The starting design is a nanobody directed at ferrous iron transport protein A from an unclassified Cryobacterium.

Target sequence: MSLAAAQFVSSTTLGTRIVVRTRIEGGVTDAVGYLRSVSDTGCMVETKRGLVVLALADVVAAKPVPPPPVPRAPRHPLAD

Starting nanobody: QVQLVESGGGLVQAGGSLRLSCAASGRSLSDLNVGWFRQAPGKEREFVAVVFRLFGLTDYAHSVKGRFTISRDNAKNTVYLQMNSLKPEDTAVYYCAVAEDPYTIRNFDYWGQGTQVTVSS

Co-folded model of the target and the binder:
Amino acid sequence: MSLAAAQFVSSTTLGTRIVVRTRIEGGVTDAVGYLRSVSDTGCMVETKRGLVVLALADVVAAKPVPPPPVPRAPRHPLAD
Amino acid sequence: QVQLVESGGGLVQAGGSLRLSCAASGRSLSDLNVGWFRQAPGKEREFVAVVFRLFGLTDYAHSVKGRFTISRDNAKNTVYLQMNSLKPEDTAVYYCAVAEDPYTIRNFDYWGQGTQVTVSS
């Protein structure tokens, strides 16, 4: 566990878009999305693929991320 | 593999309170994430509240935060929705639902049949 990363998650305003990197068996994984809930031991991130629950004890890094880019328009017609 | 029965709905004056119950059989609710949803006539079903199996995490729709409280009673295999300061816009059929995956919720897997809540002005 990174104390600084866990403290960042615990103190971040709910609704902030973040990336949270957690330790898993065999490596790490990232959850990217909106922080929806935090407790003393866990947090919940709303990702594009669903709500993800993470143990704060497993957090190794976390930071805010910018909102996803809006679709670019107009597109150049070359693609199709 | 789980049966969910909601109860506690009814007619209540604006400003009043109700407590909804979701009783489960077939599975222990302590092993499940449990949510409340509602659907008003002519509208899509919307999220109201969820209690997660892990870490004591709960979440609420913005429109009900501070007024509604979700809680779990494992001894009774029941989840409650305490609804305070009710408003006419809270009028809906309320459904409980469960999701089996303790770490990721994409969809709720099992649903109750619903209980009607009507809030008069």
């Amino acid at each position: 566990m990174s104390l600084a990363a866990a403290q960042f998650v615990s103190s971040t305003t709910l609704g902030t878009r973040i990336v949270v990197r957690t330790r898993i068996e065999g490596g790490v994984t990232d959850a990217v999305g909106y922080l929806r809930s935090v407790s003393d031991t866990g947090c919940m991130v709303e990702t594009k693929r669903g709500l993800v629950v993470l143990a704060l004890a497993d957090v190794v890094a976390a930071k805010p991320v910018p909102p996803p880019p809006v679709p670019r328009a107009p597109r150049h017609p070359l693609a199709d | 593999q789980v049966q969910l029965v909601e109860s506690g709905g009814g007619l209540v004056q604006a400003g009043g309170s109700l407590r909804l119950s979701c009783a489960a059989s077939g599975r222990s609710l302590s092993d499940l994430n449990v949510g409340w949803f509602r659907q008003a006539p002519g509208k899509e079903r919307e999220f109201v509240a969820v209690v997660f199996r892990l870490f004591g995490l709960t979440d609420y729709a913005h429109s009900v935060k501070g007024r509604f409280t979700i809680s779990r009673d494992n001894a009774k295999n029941t989840v409650y929705l305490q609804m305070n300061s009710l408003k006419p816009e809270d009028t809906a059929v309320y459904y409980c639902a469960v999701a089996e995956d303790p770490y990721t919720i994409r969809n709720f897997d099992y649903w109750g049949q619903g209980t009607q809540v009507t809030v008069s002005s």

Numbering runs sequentially along each chain, without an antibody scheme. The binder's CDR2 lies across the target's strands: Phe52 rests on target Met44, Leu51 and Val53, while Phe55 and Leu57 cover the surface around target Gly42. Binder Phe55 and Thr58 form backbone hydrogen bonds to target Ser39 and Ser37, respectively. In CDR3, Tyr103 and Ile105 pair backbone to backbone with target Val53 and Leu51.

All structures and binding effects here are predicted by computation, not measured. Each step edits the reference, meaning the best binder so far.

## Step 1

Problem: What follows from p.Ser28Ala in CDR1 and p.Arg106Thr in CDR3?

Solution: The pair is expected to enhance affinity and becomes the reference. Binder Arg106 hydrogen-bonded to the backbone of target Arg49 but brought two positive charges together. Thr106 only grazes target Arg49 and Gly50, so relief of repulsion may outweigh the lost bond. Binder Phe55 gains contact with target Leu54, and binder Leu57 with target Met44. Binder position 28 makes no steady contact before or after, though its contribution cannot be separated.

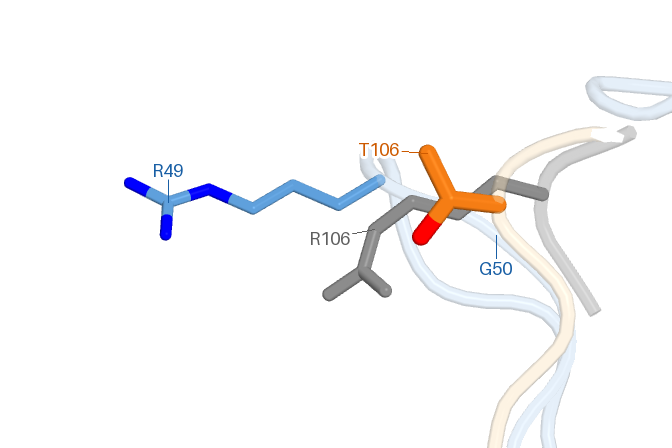
The p.Arg106Thr edit near target Arg49 and Gly50, with the old side chain gray, the new one orange and target residues blue. Dashes in these pictures mark polar contacts in a single prediction; the text follows the consensus of the predictions, so the two can differ.

## Step 2

Problem: How does CDR3 respond to p.Tyr103Trp and p.Ile105Met?

Solution: The variant scores far below the reference, with no reliable pose. Binder Tyr103 and Ile105 supplied the backbone pairing, and Tyr103 also leaned on target Val53. Both replacements can still form backbone bonds, so a larger ring or more flexible chain may instead disturb the loop's fit.

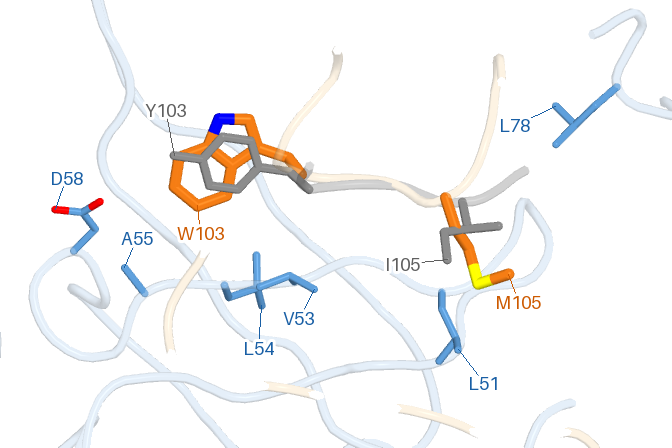
The p.Tyr103Trp and p.Ile105Met edits near target Leu51, Val53 and Leu78.

## Step 3

Problem: What happens with p.Phe52Arg in CDR2 and p.Pro102Arg in CDR3?

Solution: A large predicted loss follows, and the binder cannot be placed confidently. Its Phe52 covered target Met44, Leu51 and Val53, a hydrophobic patch probably ill suited to a charge. Its Pro102 only brushed target Val53 but may have stiffened the loop.

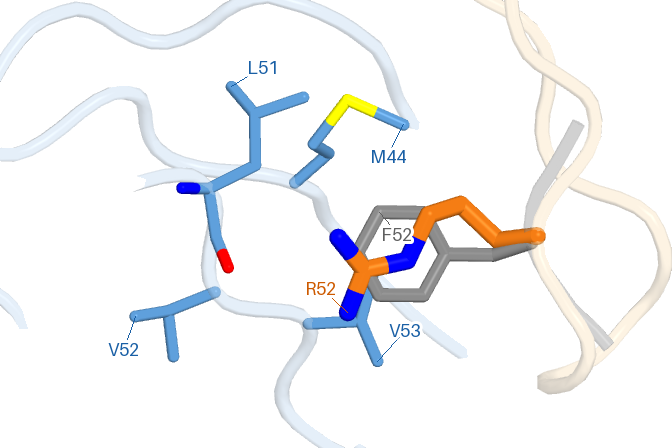
The p.Phe52Arg edit laid onto the reference pose, near target Met44, Leu51 and Val53.

## Step 4

Problem: What do p.Thr104Phe and p.Ile105Leu do in CDR3?

Solution: They are expected to reduce affinity, and no dependable pose emerges. Binder Thr104 lightly touched target Leu51 and Val52, while Ile105 paired with that Leu51. Threonine and isoleucine branch next to the backbone, which favors an extended strand; losing both may weaken that shape.

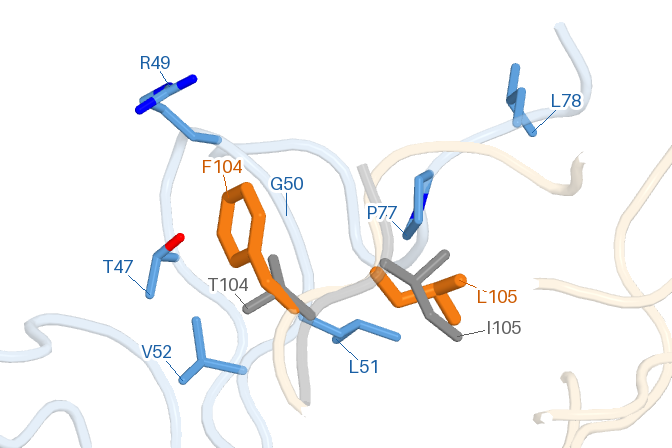
The p.Thr104Phe and p.Ile105Leu edits near target Gly50, Leu51 and Val52.

## Step 5

Problem: How do p.Phe55Lys in CDR2 and p.Tyr103Glu in CDR3 fare?

Solution: Predicted affinity falls sharply, and the pose is unresolved. Binder Phe55 lay against target Thr41, Gly42, Val53, Leu54 and Ala55, and binder Tyr103 against target Val53. Charged chains probably replace rings poorly on this largely nonpolar surface.

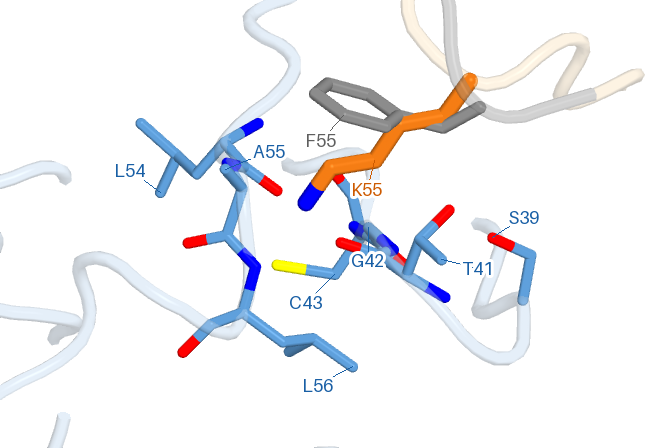
The p.Phe55Lys edit laid onto the reference pose, near target Thr41, Gly42 and Ala55.

## Step 6

Problem: What comes of p.Phe52Tyr and p.Leu57Phe, both in CDR2?

Solution: This pair scores far below the reference and has no convincing placement. Binder Leu57 nestled against target Ser37 to Ser39, Gly42 to Met44, and Val53, where a ring may not fit. Binder Tyr52 also adds a hydroxyl where phenylalanine met hydrophobic side chains. Either could be responsible.

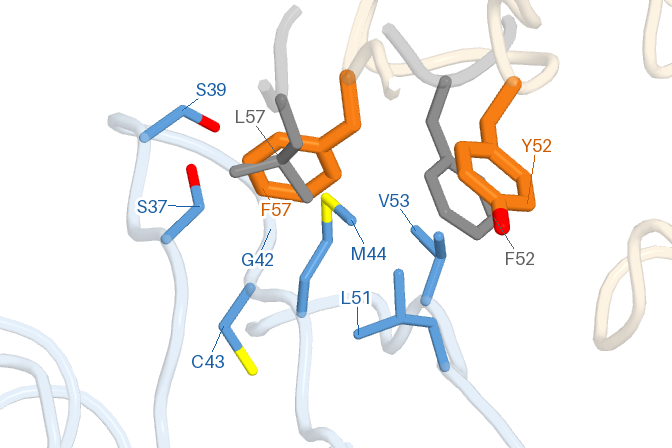
The p.Phe52Tyr and p.Leu57Phe edits near target Ser37, Met44 and Val53.

## Step 7

Problem: What is the effect of p.Ile105Val and p.Thr106Asn in CDR3?

Solution: The predicted loss is large, leaving the pose uncertain. Valine keeps the branching of binder Ile105, which paired with target Leu51, and binder Thr106 only skimmed target Arg49 and Gly50. These contacts do not explain the drop.

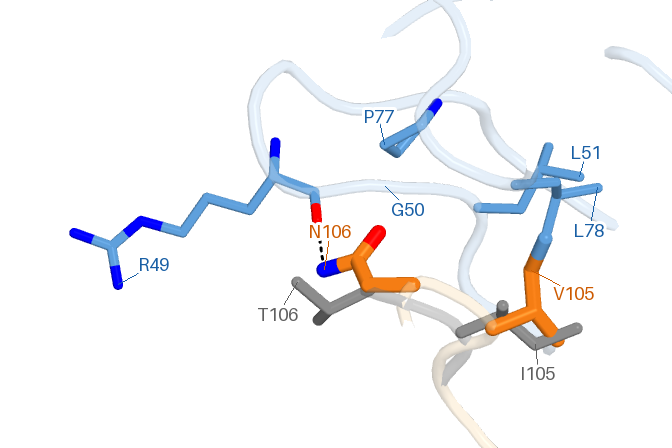
The p.Ile105Val and p.Thr106Asn edits near target Arg49, Gly50 and Leu51.

## Step 8

Problem: Where do p.Leu57Ile in CDR2 and p.Thr104Tyr in CDR3 leave the design?

Solution: It scores far below the reference, without a credible pose. Isoleucine matches binder Leu57 in size but branches earlier, possibly spoiling the fit against target Gly42 and Cys43. Binder Tyr104 adds bulk where threonine just reached target Leu51 and Val52.

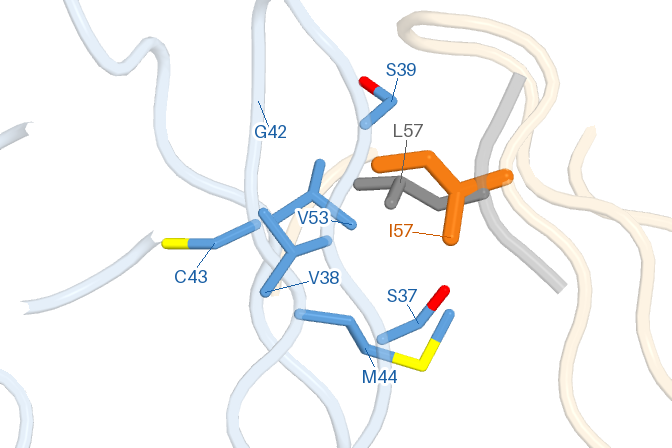
The p.Leu57Ile edit laid onto the reference pose, near target Val38, Gly42 and Cys43.

## Step 9

Problem: What if p.Thr104Tyr in CDR3 accompanies p.Phe55Glu in CDR2?

Solution: Affinity is expected to drop steeply, and no pose is trustworthy. Binder Glu55 substitutes a charge for the ring that covered target Val53 to Ala55. As with lysine, lost nonpolar packing is plausible, but binder Tyr104, replacing a light contact, could also contribute.

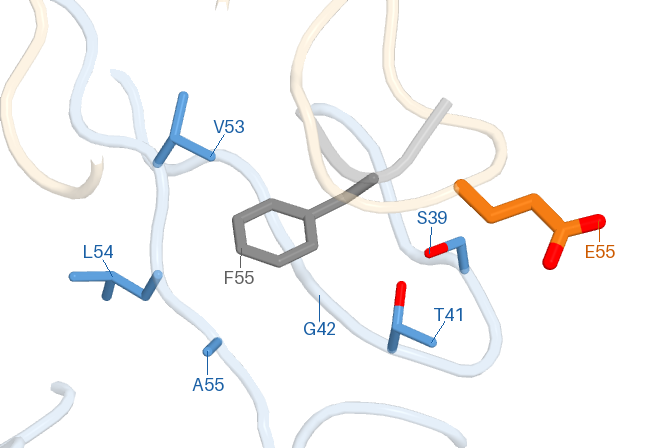
The p.Phe55Glu edit near target Thr41, Val53 and Ala55.

## Step 10

Problem: How does the binder take p.Leu57His in CDR2 and p.Ile105Gly in CDR3?

Solution: The result is a large predicted loss with no settled pose. Histidine brings a polar ring to binder Leu57's site around target Gly42. Glycine at binder position 105 may loosen the backbone that paired with target Leu51.

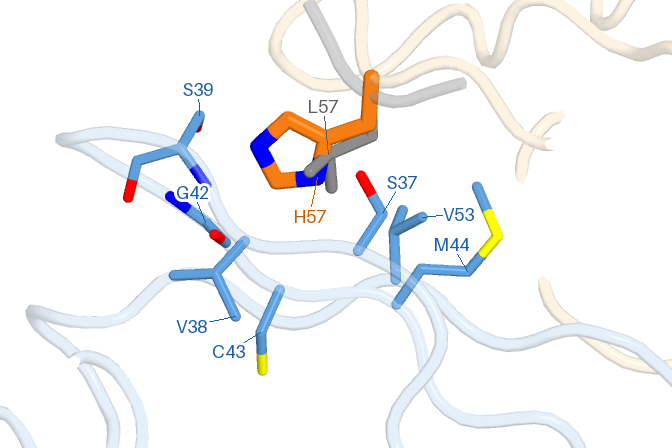
The p.Leu57His edit laid onto the reference pose, near target Ser37, Gly42 and Met44.

## Step 11

Problem: What results from p.Val50Leu in CDR2 and p.Tyr103Val in CDR3?

Solution: The variant falls far below the reference and cannot be positioned reliably. Binder Val50 sat at the fringe of target Met44 and Leu51, where leucine might crowd its neighbors. Binder Val103 suits a strand but lacks the ring that rested on target Val53.

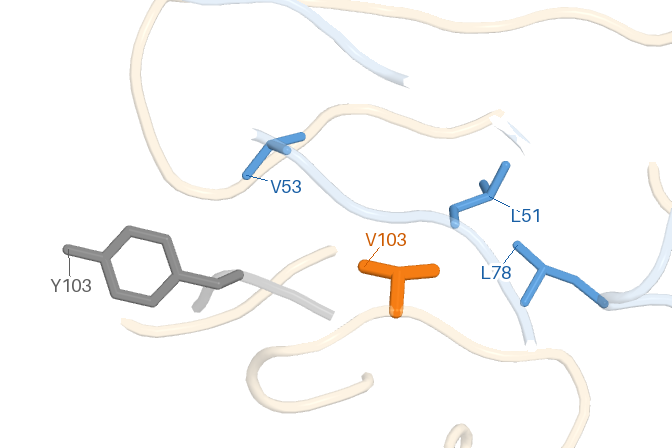
The p.Tyr103Val edit laid onto the reference pose, near target Leu51, Val53 and Leu78.

## Step 12

Problem: How does p.Phe52Tyr perform with p.Leu57Ile in CDR2?

Solution: Together they are expected to reduce affinity greatly, with the pose in doubt. Binder Phe52 and Leu57 both touched target Met44 and Val53. An added hydroxyl and a shifted branch may disrupt this shared packing, though neither is tested alone.

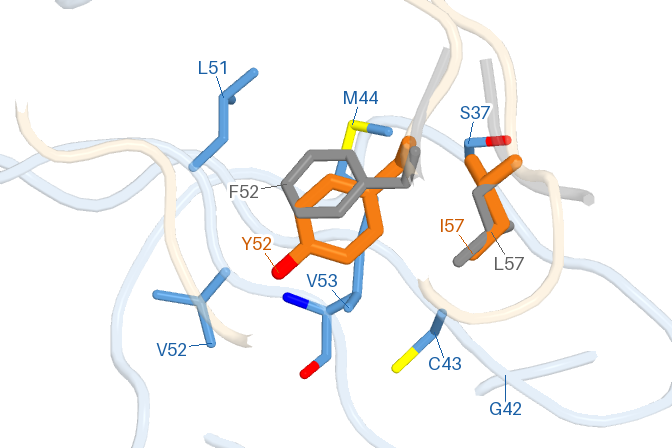
The p.Phe52Tyr and p.Leu57Ile edits laid onto the reference pose, near target Met44, Leu51 and Val53.

## Step 13

Problem: What do p.Thr106Asn and p.Phe108Tyr bring to CDR3?

Solution: They bring a large predicted loss and no firm pose. Binder Thr106 scarcely met target Arg49 and Gly50, and binder Phe108 had no lasting target contact. The contacts offer no explanation; altered loop shape is one possibility.

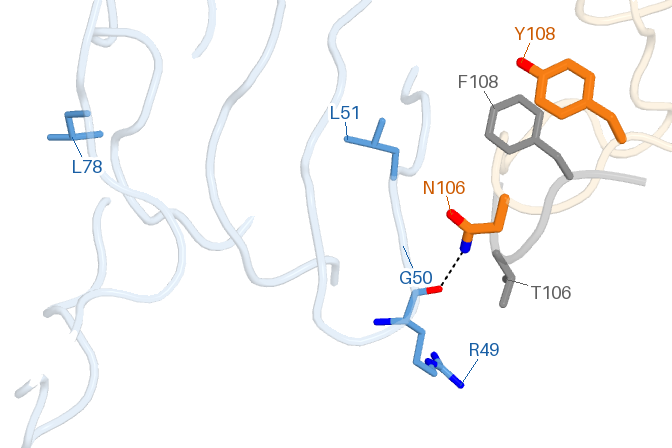
The p.Thr106Asn and p.Phe108Tyr edits near target Arg49, Gly50 and Leu78.

## Step 14

Problem: What changes with p.Phe52Leu in CDR2 and p.Tyr103Phe in CDR3?

Solution: The variant scores below the reference, and its pose shifts. Binder Leu52 only grazes target Met44 and Val53, while binder Phe103 brushes target Leu51 and Val53. The backbone bonds from binder positions 103 and 105 disappear. A new salt bridge between binder Asp59 and target Arg36 apparently cannot compensate for the lost packing and pairing.

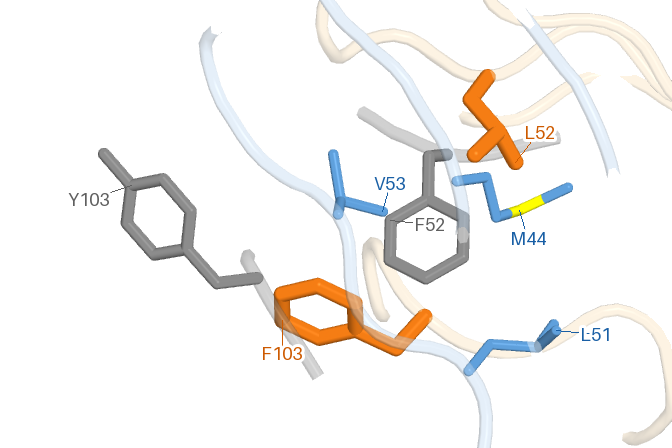
The p.Phe52Leu and p.Tyr103Phe edits near target Met44, Leu51 and Val53.

## Step 15

Problem: How does CDR2 respond to p.Phe55Gly and p.Asp59Asn?

Solution: Predicted affinity declines steeply, and placement becomes unreliable. Glycine could retain binder Phe55's backbone bond to target Ser39, but none of its ring packing. Binder Asp59 lay against target Arg36 and Met44, so neutralizing it may also remove attraction to the arginine.

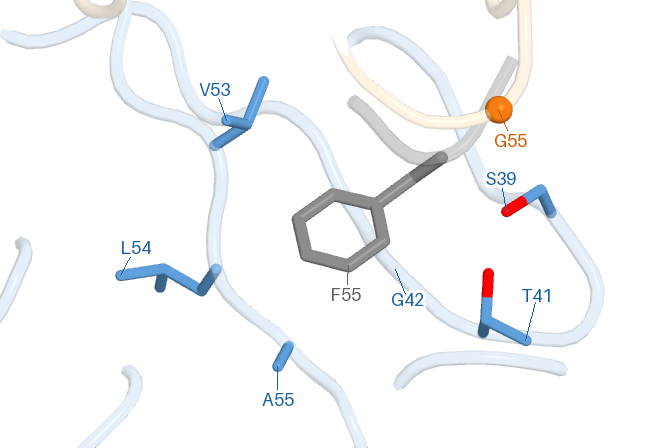
The p.Phe55Gly edit laid onto the reference pose, near target Ser39, Gly42 and Ala55.

## Step 16

Problem: What happens when p.Ile105Val joins p.Phe108Tyr in CDR3?

Solution: The pair scores far below the reference, lacking a clear pose. Binder Ile105 bonded to target Leu51 through its backbone, and binder Phe108 had no steady target partner. As in steps 7 and 13, the contacts leave the loss unexplained.

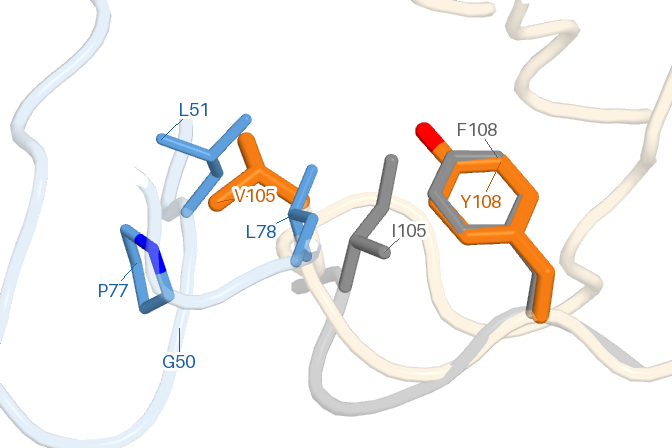
The p.Ile105Val and p.Phe108Tyr edits laid onto the reference pose, near target Gly50, Leu51 and Leu78.

## Step 17

Problem: How do p.Leu57Met in CDR2 and p.Ile105Val in CDR3 compare with the reference?

Solution: A large loss is predicted, with no well-defined pose. Methionine is hydrophobic but lacks binder Leu57's branched shape, which may matter against target Ser37 to Ser39. Binder Val105, at the position pairing with target Leu51, accompanies large losses elsewhere too, so the cause stays open.

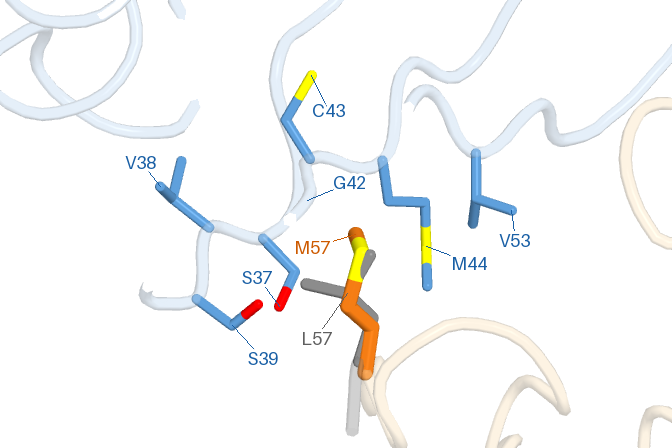
The p.Leu57Met edit laid onto the reference pose, near target Ser37, Val38 and Ser39.

## Step 18

Problem: What follows from p.Arg53Gln in CDR2 and p.Asn107Ser in CDR3?

Solution: The pair is expected to enhance affinity greatly and becomes the reference. Binder position 53 has no steady target contact before or after, while Ser107 lightly touches target Leu78, which Asn107 did not. Binder Asp59 gains a hydrogen bond to target His76, and binder Leu57 loses contact with target Met44 and Val53. Less positive charge or a smaller side chain may help the target's tail settle, but neither edit can be credited alone.

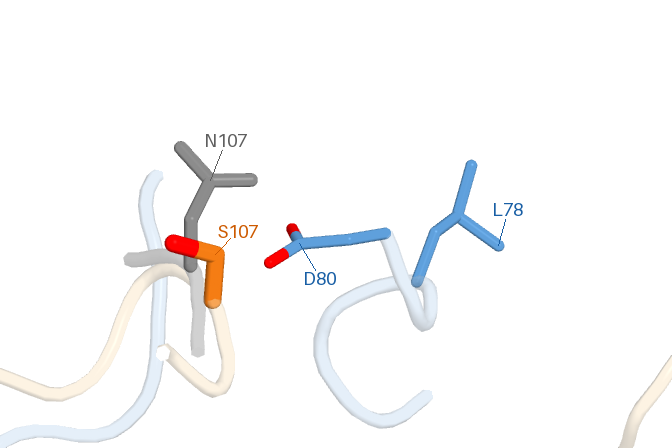
The p.Asn107Ser edit near target Leu78 and Asp80.

## What the target favors

The best design comes from step 18 and carries p.Ser28Ala, p.Arg53Gln, p.Arg106Thr and p.Asn107Ser. It scores far above the start, with moderate confidence in its predicted interface.

Final nanobody: QVQLVESGGGLVQAGGSLRLSCAASGRALSDLNVGWFRQAPGKEREFVAVVFQLFGLTDYAHSVKGRFTISRDNAKNTVYLQMNSLKPEDTAVYYCAVAEDPYTITSFDYWGQGTQVTVSS

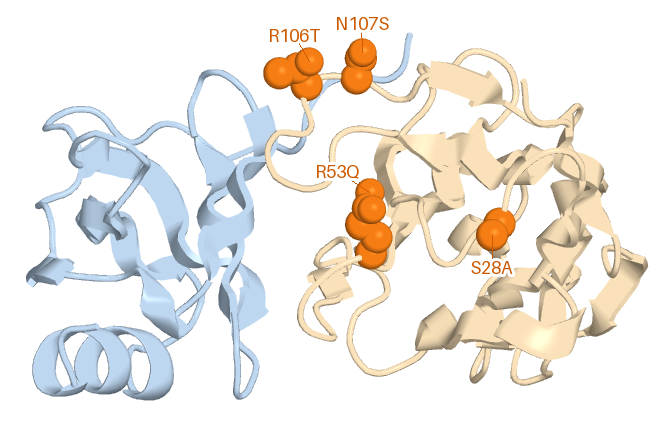
The final complex, with the target pale blue, the binder pale orange and side chains that differ from the start as orange spheres.

The predictions favor a hydrophobic CDR2 face: Phe52 over target Met44, Leu51 and Val53, Phe55 between target Thr41 and Ala55, and Leu57 against target Ser37 to Ser39, Gly42 and Cys43. They retain backbone bonds from binder Phe55 and Thr58 to target Ser39 and Ser37, and from binder Tyr103 and Ile105 to target Val53 and Leu51. The target's tail also participates, with His76 meeting binder Asp59 and framework Phe47, and Ala79 meeting framework Phe37.

Because edits came in pairs, individual preferences remain inferences. The predictions disfavor charges on the hydrophobic face, rings at binder position 104, and even conservative swaps at binder positions 52, 57, 103 and 105. They favor leaving that core intact and placing neutral side chains at its margins, such as binder Gln53, Ser107 and, beside the target's positive Arg49, Thr106.